A binder for a helical surface rich in charged side chains has a chemical problem: it must replace the water around those charges with suitable partners while burying whatever nonpolar surface is available. The target here is the bacterial chromosome partition protein Smc, or a portion of it, and the binder is a 73-residue miniprotein. Nothing here is measured: every structure and outcome is a computed prediction.

Target sequence: MFDELFSSVPRSAAERASKLERLAEIQDELERLIDVRKRLMERLARMRSELEGHRRESLDIRMRTMELVNRIRRRLRESPGSSITPEEERMLAELEAWQQRLERDITDLEQRVKVAAFEAESLEATLNELREQADAIAAELEQEEGFSEKH

Starting binder: MTREEQLREFEEKFKEFFGMYPEEMINRDEPLTEAELQAAALYGRFKSGDPERFEGMTPEEIREELVRELEEE

The predicted pose of the binder on its target:
């Protein structure tokens, strides 16, 4: 009743203008989130590279430890009655301490990588939802234009 | 999908990933690790819809804001 008496703008034109405005808003948000995704993926790549470096260092420490153990075992076989020296014990303890610090660094970095990966998954889901919304609005607008042009 | 359904799905995935819901992590009596704080901040950004939320804030400020937000709900 009152809407018919007080309307100063055709309803279909107002609805189309509203759809165009919403589409523009979604497209602006997509551009912004795509930039956020780019920065996130760059950060994730850097963390994964650092993690790989730590893992290689961990392998090197394990190899050095095994080499020391094998050297000690050989000496003990060649000198029956001998025992591990205080220096050999200290060297093994230093390698163990180094390995433990590195394992903590690896664990911490692995957790931060998992958080960043989870963020990337969440962001991709948001982008997909926004793309679907934009596609739906665009399809409605194209369908409306198609009918108008045929007349 | 509705915003409420998106938030619920995020919360369930968060629990699968971290072993607890975001509200549980934020409301613990223990200090958060750096990774846990990053996860809590992620939840806060997702919930608000602002990917730049918390820029320039300290870890303590971020957690205090998240705790306050949960209490007001």
């Amino acid at each position: 009743m009152f809407d018919e008496l007080f309307s100063s703008v055709p309803r279909s034109a107002a609805e189309r203008a509203s759809k165009l405005e919403r589409l523009a808003e979604i497209q602006d948000e997509l551009e912004r989130l795509i930039d956020v995704r780019k920065r996130l993926m760059e950060r994730l790549a850097r963390m994964r590279s650092e993690l790989e470096g730590h893992r290689r260092e961990s392998l090197d420490i394990r190899m050095r430890t095994m080499e020391l153990v094998n050297r000690i075992r050989r000496r003990l076989r060649e000198s029956p009655g001998s025992s591990i020296t205080p220096e050999e014990e200290r060297m093994l303890a230093e390698l163990e301490a180094w390995q433990q610090r590195l394992e903590r660094d690896i664990t911490d970095l692995e957790q931060r990588v998992k958080v960043a990966a989870f963020e990337a998954e969440s962001l991709e889901a948001t982008l997909n939802e926004l793309r679907e919304q934009a596609d739906a609005i665009a399809a409605e607008l194209e369908q409306e234009e198609g009918f108008s042009e045929k007349h | 999908m509705t915003r409420e359904e998106q938030l619920r799905e995020f919360e369930e995935k968060f629990k699968e990933f971290f072993g607890m819901y975001p509200e549980e992590m934020i409301n613990r009596d223990e200090p958060l690790t750096e990774a846990e704080l990053q996860a809590a901040a992620l939840y806060g950004r997702f919930k608000s819809g602002d990917p730049e939320r918390f820029e320039g804030m300290t870890p303590e400020e971020i957690r205090e804001e998240l705790v306050r937000e949960l209490e007001e709900e």

The binder begins with its first and third helices against the target. Each mutant is made from, and compared with, the best design so far.

The first mutant changes methionine 1 to tyrosine, alanine 35 to valine and proline 51 to glutamate. Met1 grazes the target's Glu129, Ala35 rests against its Gln111 and Arg112, and Pro51 meets its Arg32 and Leu33. The predicted verdict on binding is strongly unfavorable. No reliable bound arrangement emerges; valine may crowd a close approach, or the loop may miss its rigid proline.

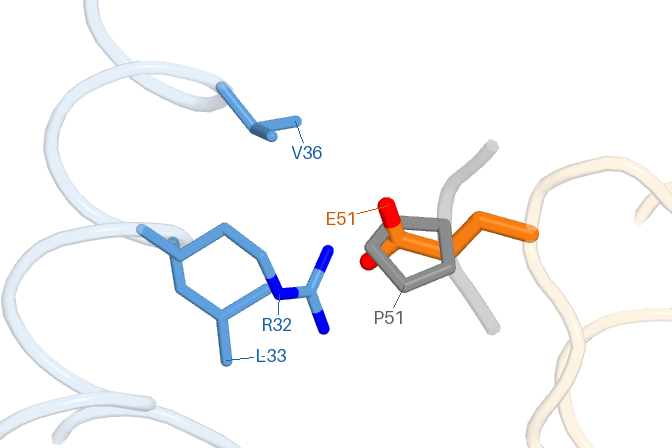
Proline 51 to glutamate near the target's Arg32, Leu33 and Val36, with the old side chain gray, the new one orange and target residues blue. Each close-up shows one of several predicted models, with close polar atoms joined by dashes; the discussion ignores those that don't recur across predictions.

Next come phenylalanine 17 to aspartate and glutamate 52 to aspartate. Phe17 lies against the target's Lys114 and Phe118, while Glu52 has no lasting partner. This mutant is predicted to bind less tightly than the starting design. Its placement is uncertain, plausibly because a small charged group cannot replace a ring over nonpolar surface.

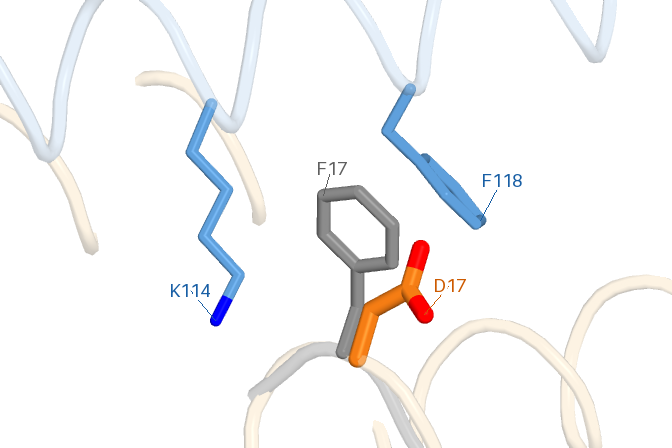
Phenylalanine 17 to aspartate beside the target's Lys114 and Phe118.

Another mutant combines phenylalanine 14 to leucine with glutamine 38 to glutamate. The original residues touch the target's Phe118 and Arg112, respectively. Per the model, binding moves sharply downward, with no dependable pose. Leucine keeps the nonpolar character but may miss the fit of a flat ring, though the added charge could also matter.

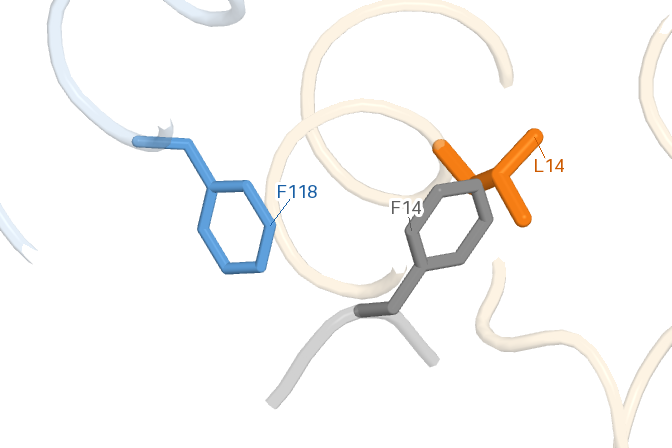
Phenylalanine 14 to leucine by the target's Phe118, overlaid on the starting pose.

In the third helix, we have leucine 42 to lysine and phenylalanine 46 to serine. Leu42 sits against the target's Phe118 and Glu119, and Phe46 brushes its Ser122 and Thr126. On this prediction, the pair would make binding much weaker. The binder finds no clear placement. Lysine could in principle pair with that glutamate, but losing two hydrophobic side chains probably costs more.

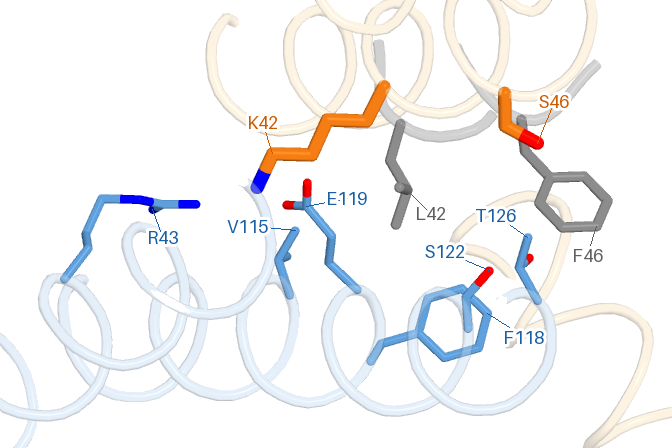
Leucine 42 to lysine and phenylalanine 46 to serine near the target's Phe118, Glu119, Ser122 and Thr126, overlaid on the starting pose.

Now take phenylalanine 14 to arginine, leucine 42 to histidine and proline 51 to glutamate. The first two positions share the target's Phe118, and the proline touches its Arg32 and Leu33. The combination is expected to be very detrimental to binding. No convincing complex forms, perhaps because polar groups now flank the target's ring.

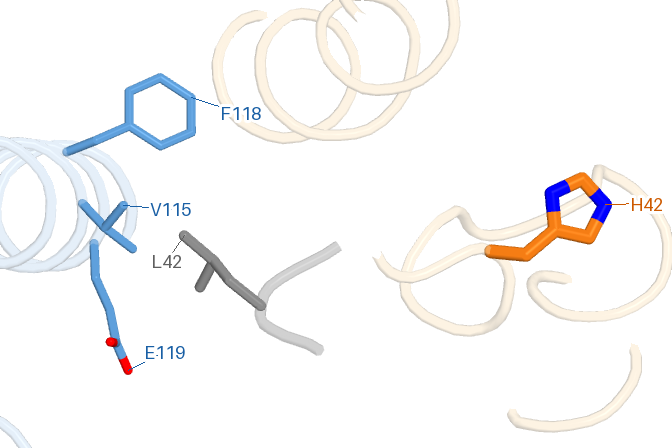
Leucine 42 to histidine near the target's Val115, Phe118 and Glu119, overlaid on the starting pose.

The following mutant carries methionine 1 to asparagine, phenylalanine 10 to glutamate and proline 51 to phenylalanine. Phe10 covers the target's Phe118 and Ser122; Met1 and Pro51 make the outlying contacts already described. Predicted binding after these mutations is far weaker, and the pose is unresolved. A negative charge may be unwelcome on this glutamate-rich helix, although losing proline is again a possible cause.

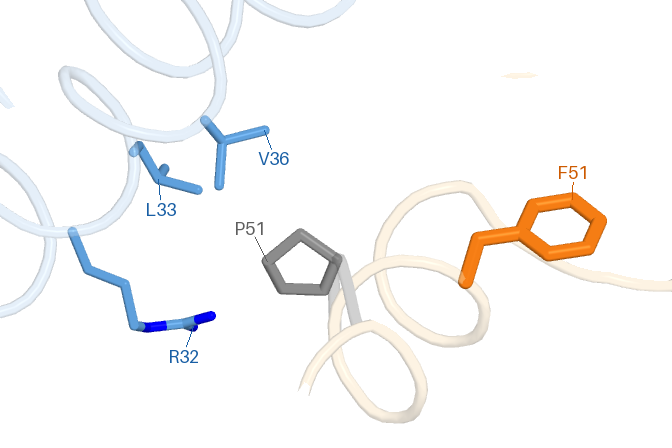
Proline 51 to phenylalanine near the target's Arg32, Leu33 and Val36, overlaid on the starting pose.

Three rings change together in phenylalanine 14 to valine, phenylalanine 17 to glutamine and phenylalanine 18 to valine. All three touch the target's Phe118, with Phe17 also reaching its Lys114 and Phe18 its Val115. The computed verdict is heavily unfavorable. The model cannot place the binder securely, presumably because much of the aromatic cover is gone.

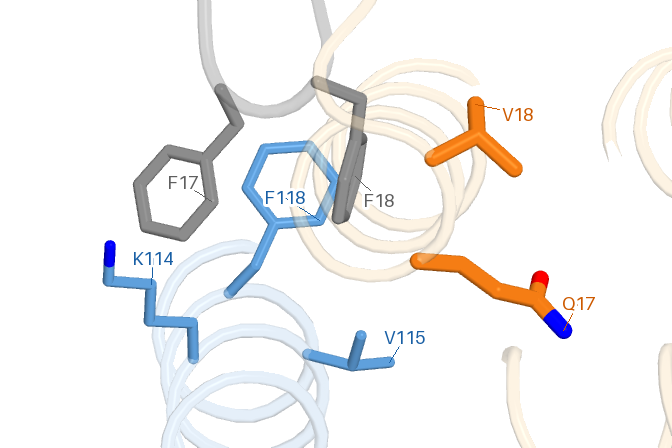
Phenylalanine 17 to glutamine and phenylalanine 18 to valine near the target's Lys114, Val115 and Phe118, overlaid on the starting pose.

Consider glutamate 34 to tyrosine with aspartate 50 to serine. Glu34 leans on the target's Arg112, while Asp50 has no regular contact. This mutant is predicted to bind far more tightly than the starting design, and both mutations are carried forward.

Neither new side chain holds onto the target, but contacts shift elsewhere. The binder's Lys13 gains a salt bridge to the target's Glu121, and Phe17 trades the target's Lys114 for its Ala117 and Glu121. The binder's Ala35 and Ala39 let go of the target's Arg112 and Val115, respectively. Removing two negative charges may ease the approach to an acidic surface, but that is an inference, and neither mutation can be credited separately.

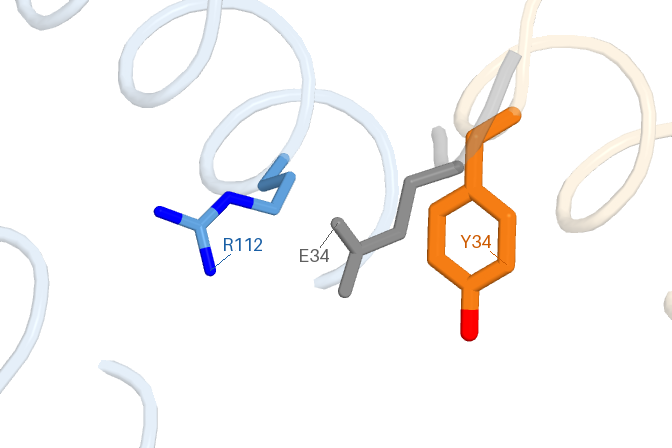
Glutamate 34 to tyrosine near the target's Arg112.

On this new background come asparagine 27 to arginine and arginine 63 to lysine, at positions with no persistent target contact. Modelled binding moves steeply downward. The replacements also stay clear of the target, while the binder's Leu42 loses touch with the target's Phe118. The contacts leave so large an effect mostly unexplained.

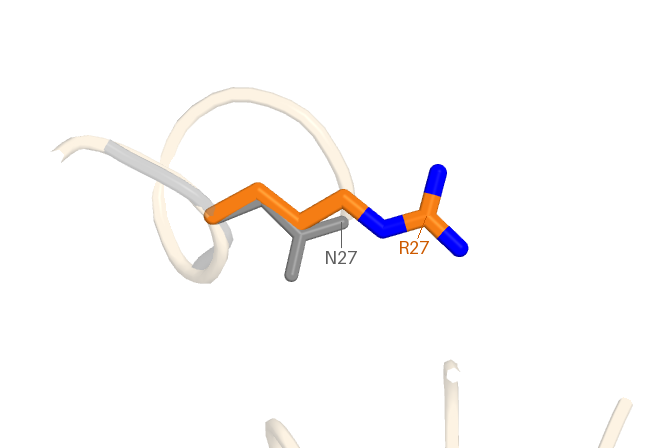
Asparagine 27 to arginine, with no target residue near enough to draw.

The next pair is phenylalanine 17 to leucine and phenylalanine 18 to tyrosine. Phe17 now meets the target's Ala117, Phe118 and Glu121, and Phe18 its Lys114, Val115 and Phe118. On this prediction, binding would be much weaker, with no trustworthy pose. Leucine may cover too little surface, or the new hydroxyl may lack room or a partner.

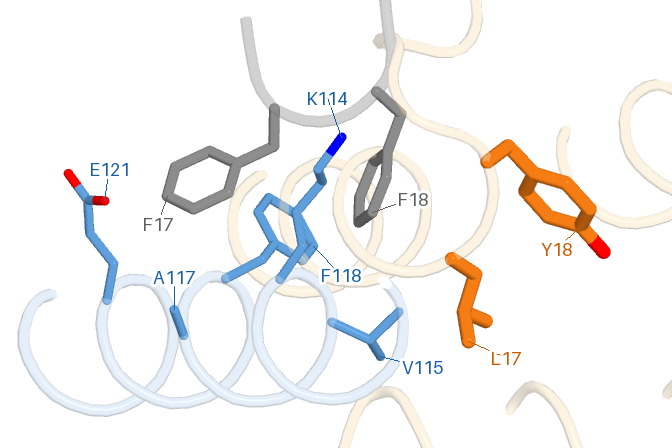
Phenylalanine 17 to leucine and phenylalanine 18 to tyrosine near the target's Lys114, Val115, Phe118 and Glu121, overlaid on the earlier pose.

Lysine 13 to asparagine is paired with alanine 35 to valine. Lys13 lies along the target's Phe118 and forms the salt bridge to its Glu121; Ala35 touches its Gln111. The pair is computed to be highly detrimental to binding, and no settled complex appears. Asparagine lacks lysine's reach and charge, but this is also the second setback involving valine at 35.

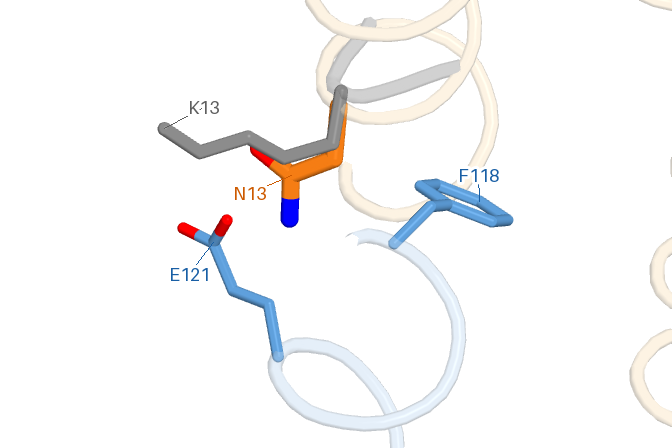
Lysine 13 to asparagine beside the target's Phe118 and Glu121, overlaid on the earlier pose.

Then come glutamine 6 to arginine, phenylalanine 17 to tyrosine and glutamate 30 to serine. Gln6 skims the target's Glu129, Phe17 covers its Ala117, Phe118 and Glu121, and Glu30 has no steady partner there. Binding is expected to be far weaker. Without a reliable pose, there are no new contacts to explain why.

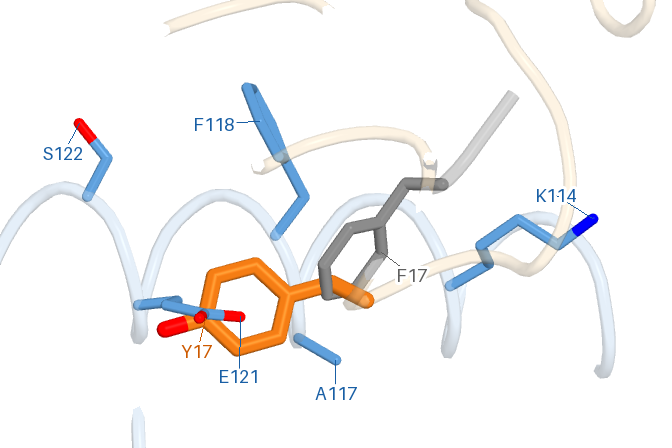
Phenylalanine 17 to tyrosine near the target's Ala117, Phe118 and Glu121, overlaid on the earlier pose.

A further mutant joins phenylalanine 10 to glutamine, lysine 13 to arginine and phenylalanine 17 to tyrosine. All three originals touch the target's Phe118; Phe10 also meets its Ser122, and the other two its Glu121. The predicted verdict is neutral, so the mutations are not kept.

Gln10 still touches the target's Phe118 and hydrogen-bonds to its Ser122. Arg13 lies against the target's Phe118, Glu121 and Ser122 without a salt bridge, while Tyr17 keeps its packing and hydrogen-bonds to that glutamate. The new bonds may offset the lost ring and ion pair.

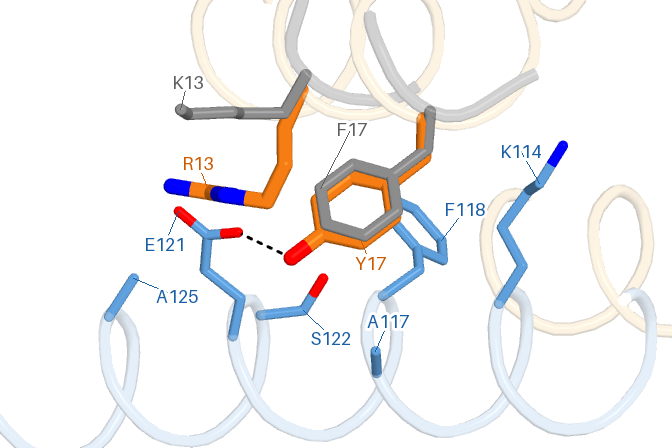
Phenylalanine 17 to tyrosine and lysine 13 to arginine near the target's Phe118, Glu121 and Ser122.

Now phenylalanine 10 to leucine accompanies phenylalanine 18 to tyrosine. Both rings border the target's Phe118, with Phe10 also on its Ser122 and Phe18 on its Lys114 and Val115. This mutant is predicted to bind much less tightly than the best design so far. Its pose is uncertain, as in the earlier Tyr18 mutant, which casts suspicion on that hydroxyl without isolating it.

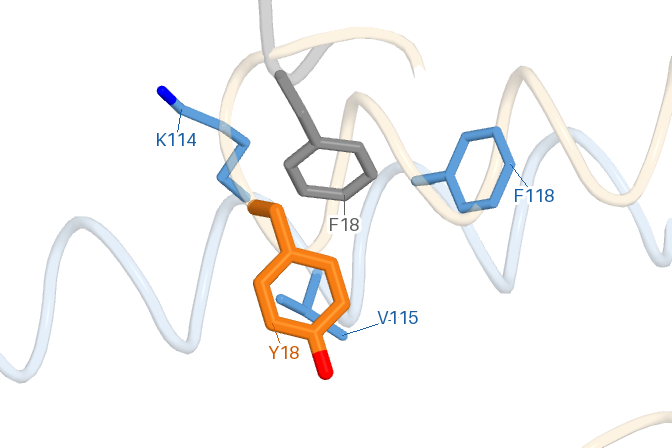
Phenylalanine 18 to tyrosine near the target's Lys114, Val115 and Phe118, overlaid on the earlier pose.

Glutamine 6 to arginine and phenylalanine 17 to tyrosine return, this time with leucine 42 to isoleucine. Gln6 is just within reach of the target's Glu129, Phe17 spans its Ala117, Phe118 and Glu121, and Leu42 meets its Phe118 and Glu119. Per the model, binding moves upward, and all three mutations are carried forward.

Arg6 lies against the target's Glu129 and forms a salt bridge with its Glu132. Tyr17 adds a hydrogen bond to the target's Glu121, and Ile42 keeps leucine's partners. The binder's Gln38 and Phe46 pick up the target's Val115 and Ala125, respectively. Meanwhile, the binder's Lys13 loses its salt bridge, Phe18 leaves the target's Val115, and Ala35 leaves its Gln111.

Pairing with glutamates while preserving hydrophobic cover plausibly helps. Yet Arg6 and Tyr17 fared badly alongside Ser30 and Leu42, so any benefit depends on the accompanying residues.

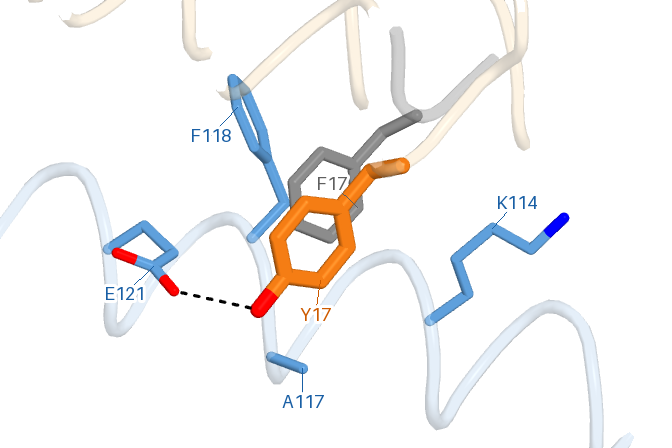
Phenylalanine 17 to tyrosine beside the target's Ala117, Phe118 and Glu121.

From there, the mutations are methionine 1 to valine and phenylalanine 10 to tyrosine. Met1 now grazes the target's Glu132, and Phe10 rests on its Phe118 and Ser122. On this prediction, the pair would make binding far weaker. Tyr10 keeps both contacts and hydrogen-bonds to the serine, but Val1 has no lasting contact and the binder's Lys13 slips off the target's Glu121. These small shifts hardly explain the drop, though they show that an added hydrogen bond guarantees nothing.

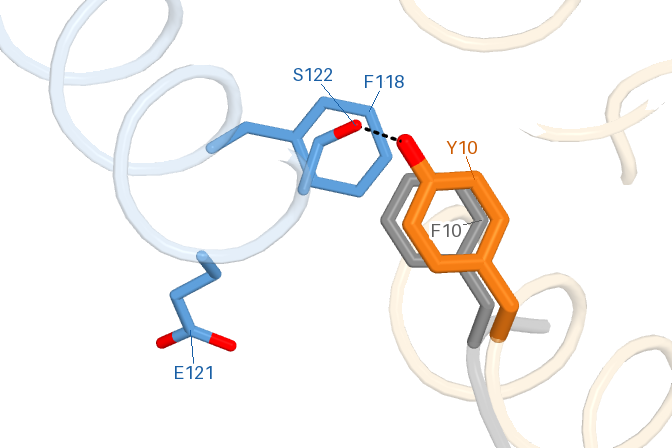
Phenylalanine 10 to tyrosine near the target's Phe118, Glu121 and Ser122.

Another combination is arginine 3 to glutamate, phenylalanine 18 to leucine and phenylalanine 46 to tyrosine. Arg3 forms a salt bridge with the target's Glu129, Phe18 touches its Lys114 and Phe118, and Phe46 its Ala125. The set is expected to be very detrimental to binding, and no firm pose results. The charge reversal probably turns attraction into repulsion, although either ring change could contribute.

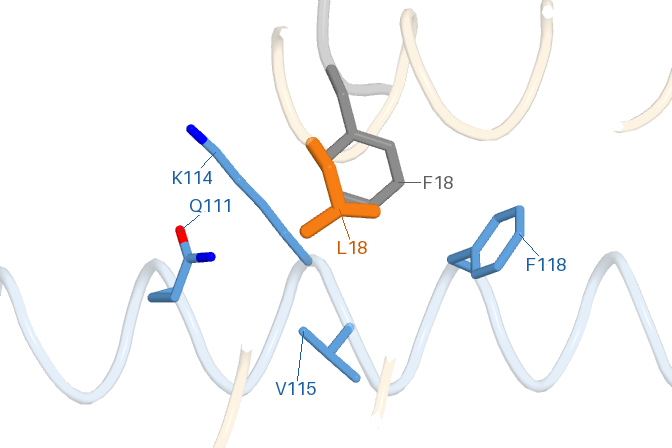
Phenylalanine 18 to leucine near the target's Lys114, Val115 and Phe118.

The best design overall carries glutamine 6 to arginine, phenylalanine 17 to tyrosine, glutamate 34 to tyrosine, leucine 42 to isoleucine and aspartate 50 to serine. It is predicted to bind far better than the start, with a confidently modelled interface.

Final binder: MTREERLREFEEKFKEYFGMYPEEMINRDEPLTYAELQAAAIYGRFKSGSPERFEGMTPEEIREELVRELEEE

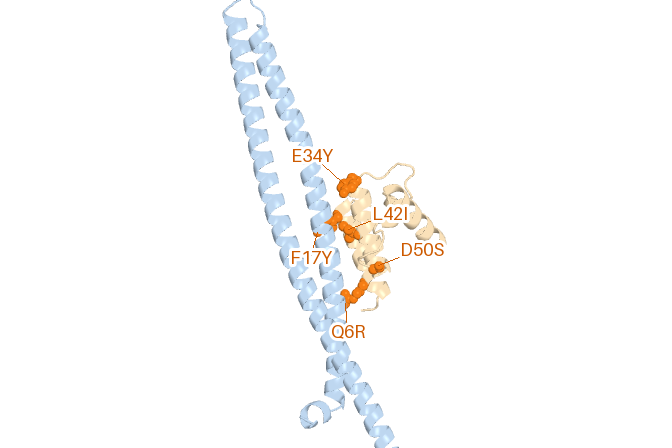
The whole final complex, with the target pale blue, the binder pale orange and side chains that differ from the start as orange spheres.

The predictions favor enclosing the target's Phe118 with phenylalanines at binder positions 10, 14 and 18, an aromatic ring at 17 and a branched hydrophobic residue at 42. The binder's Gln38 and Phe46 extend this patch over the target's Val115 and Ala125. Around it, the target's glutamates suit positive or hydrogen-bonding partners: Arg3 and Arg6 for Glu129 and Glu132, and Lys13 and Tyr17 for Glu121.

The predictions disfavor acids at binder positions 3, 10 and 17, smaller side chains or tyrosine at 18, loss of the ring at 14, and polar residues at 42, although glutamine at 10 is tolerated in one combination. Every mutant changes several residues, so these are preferences inferred from combinations, and even positions away from the interface can matter.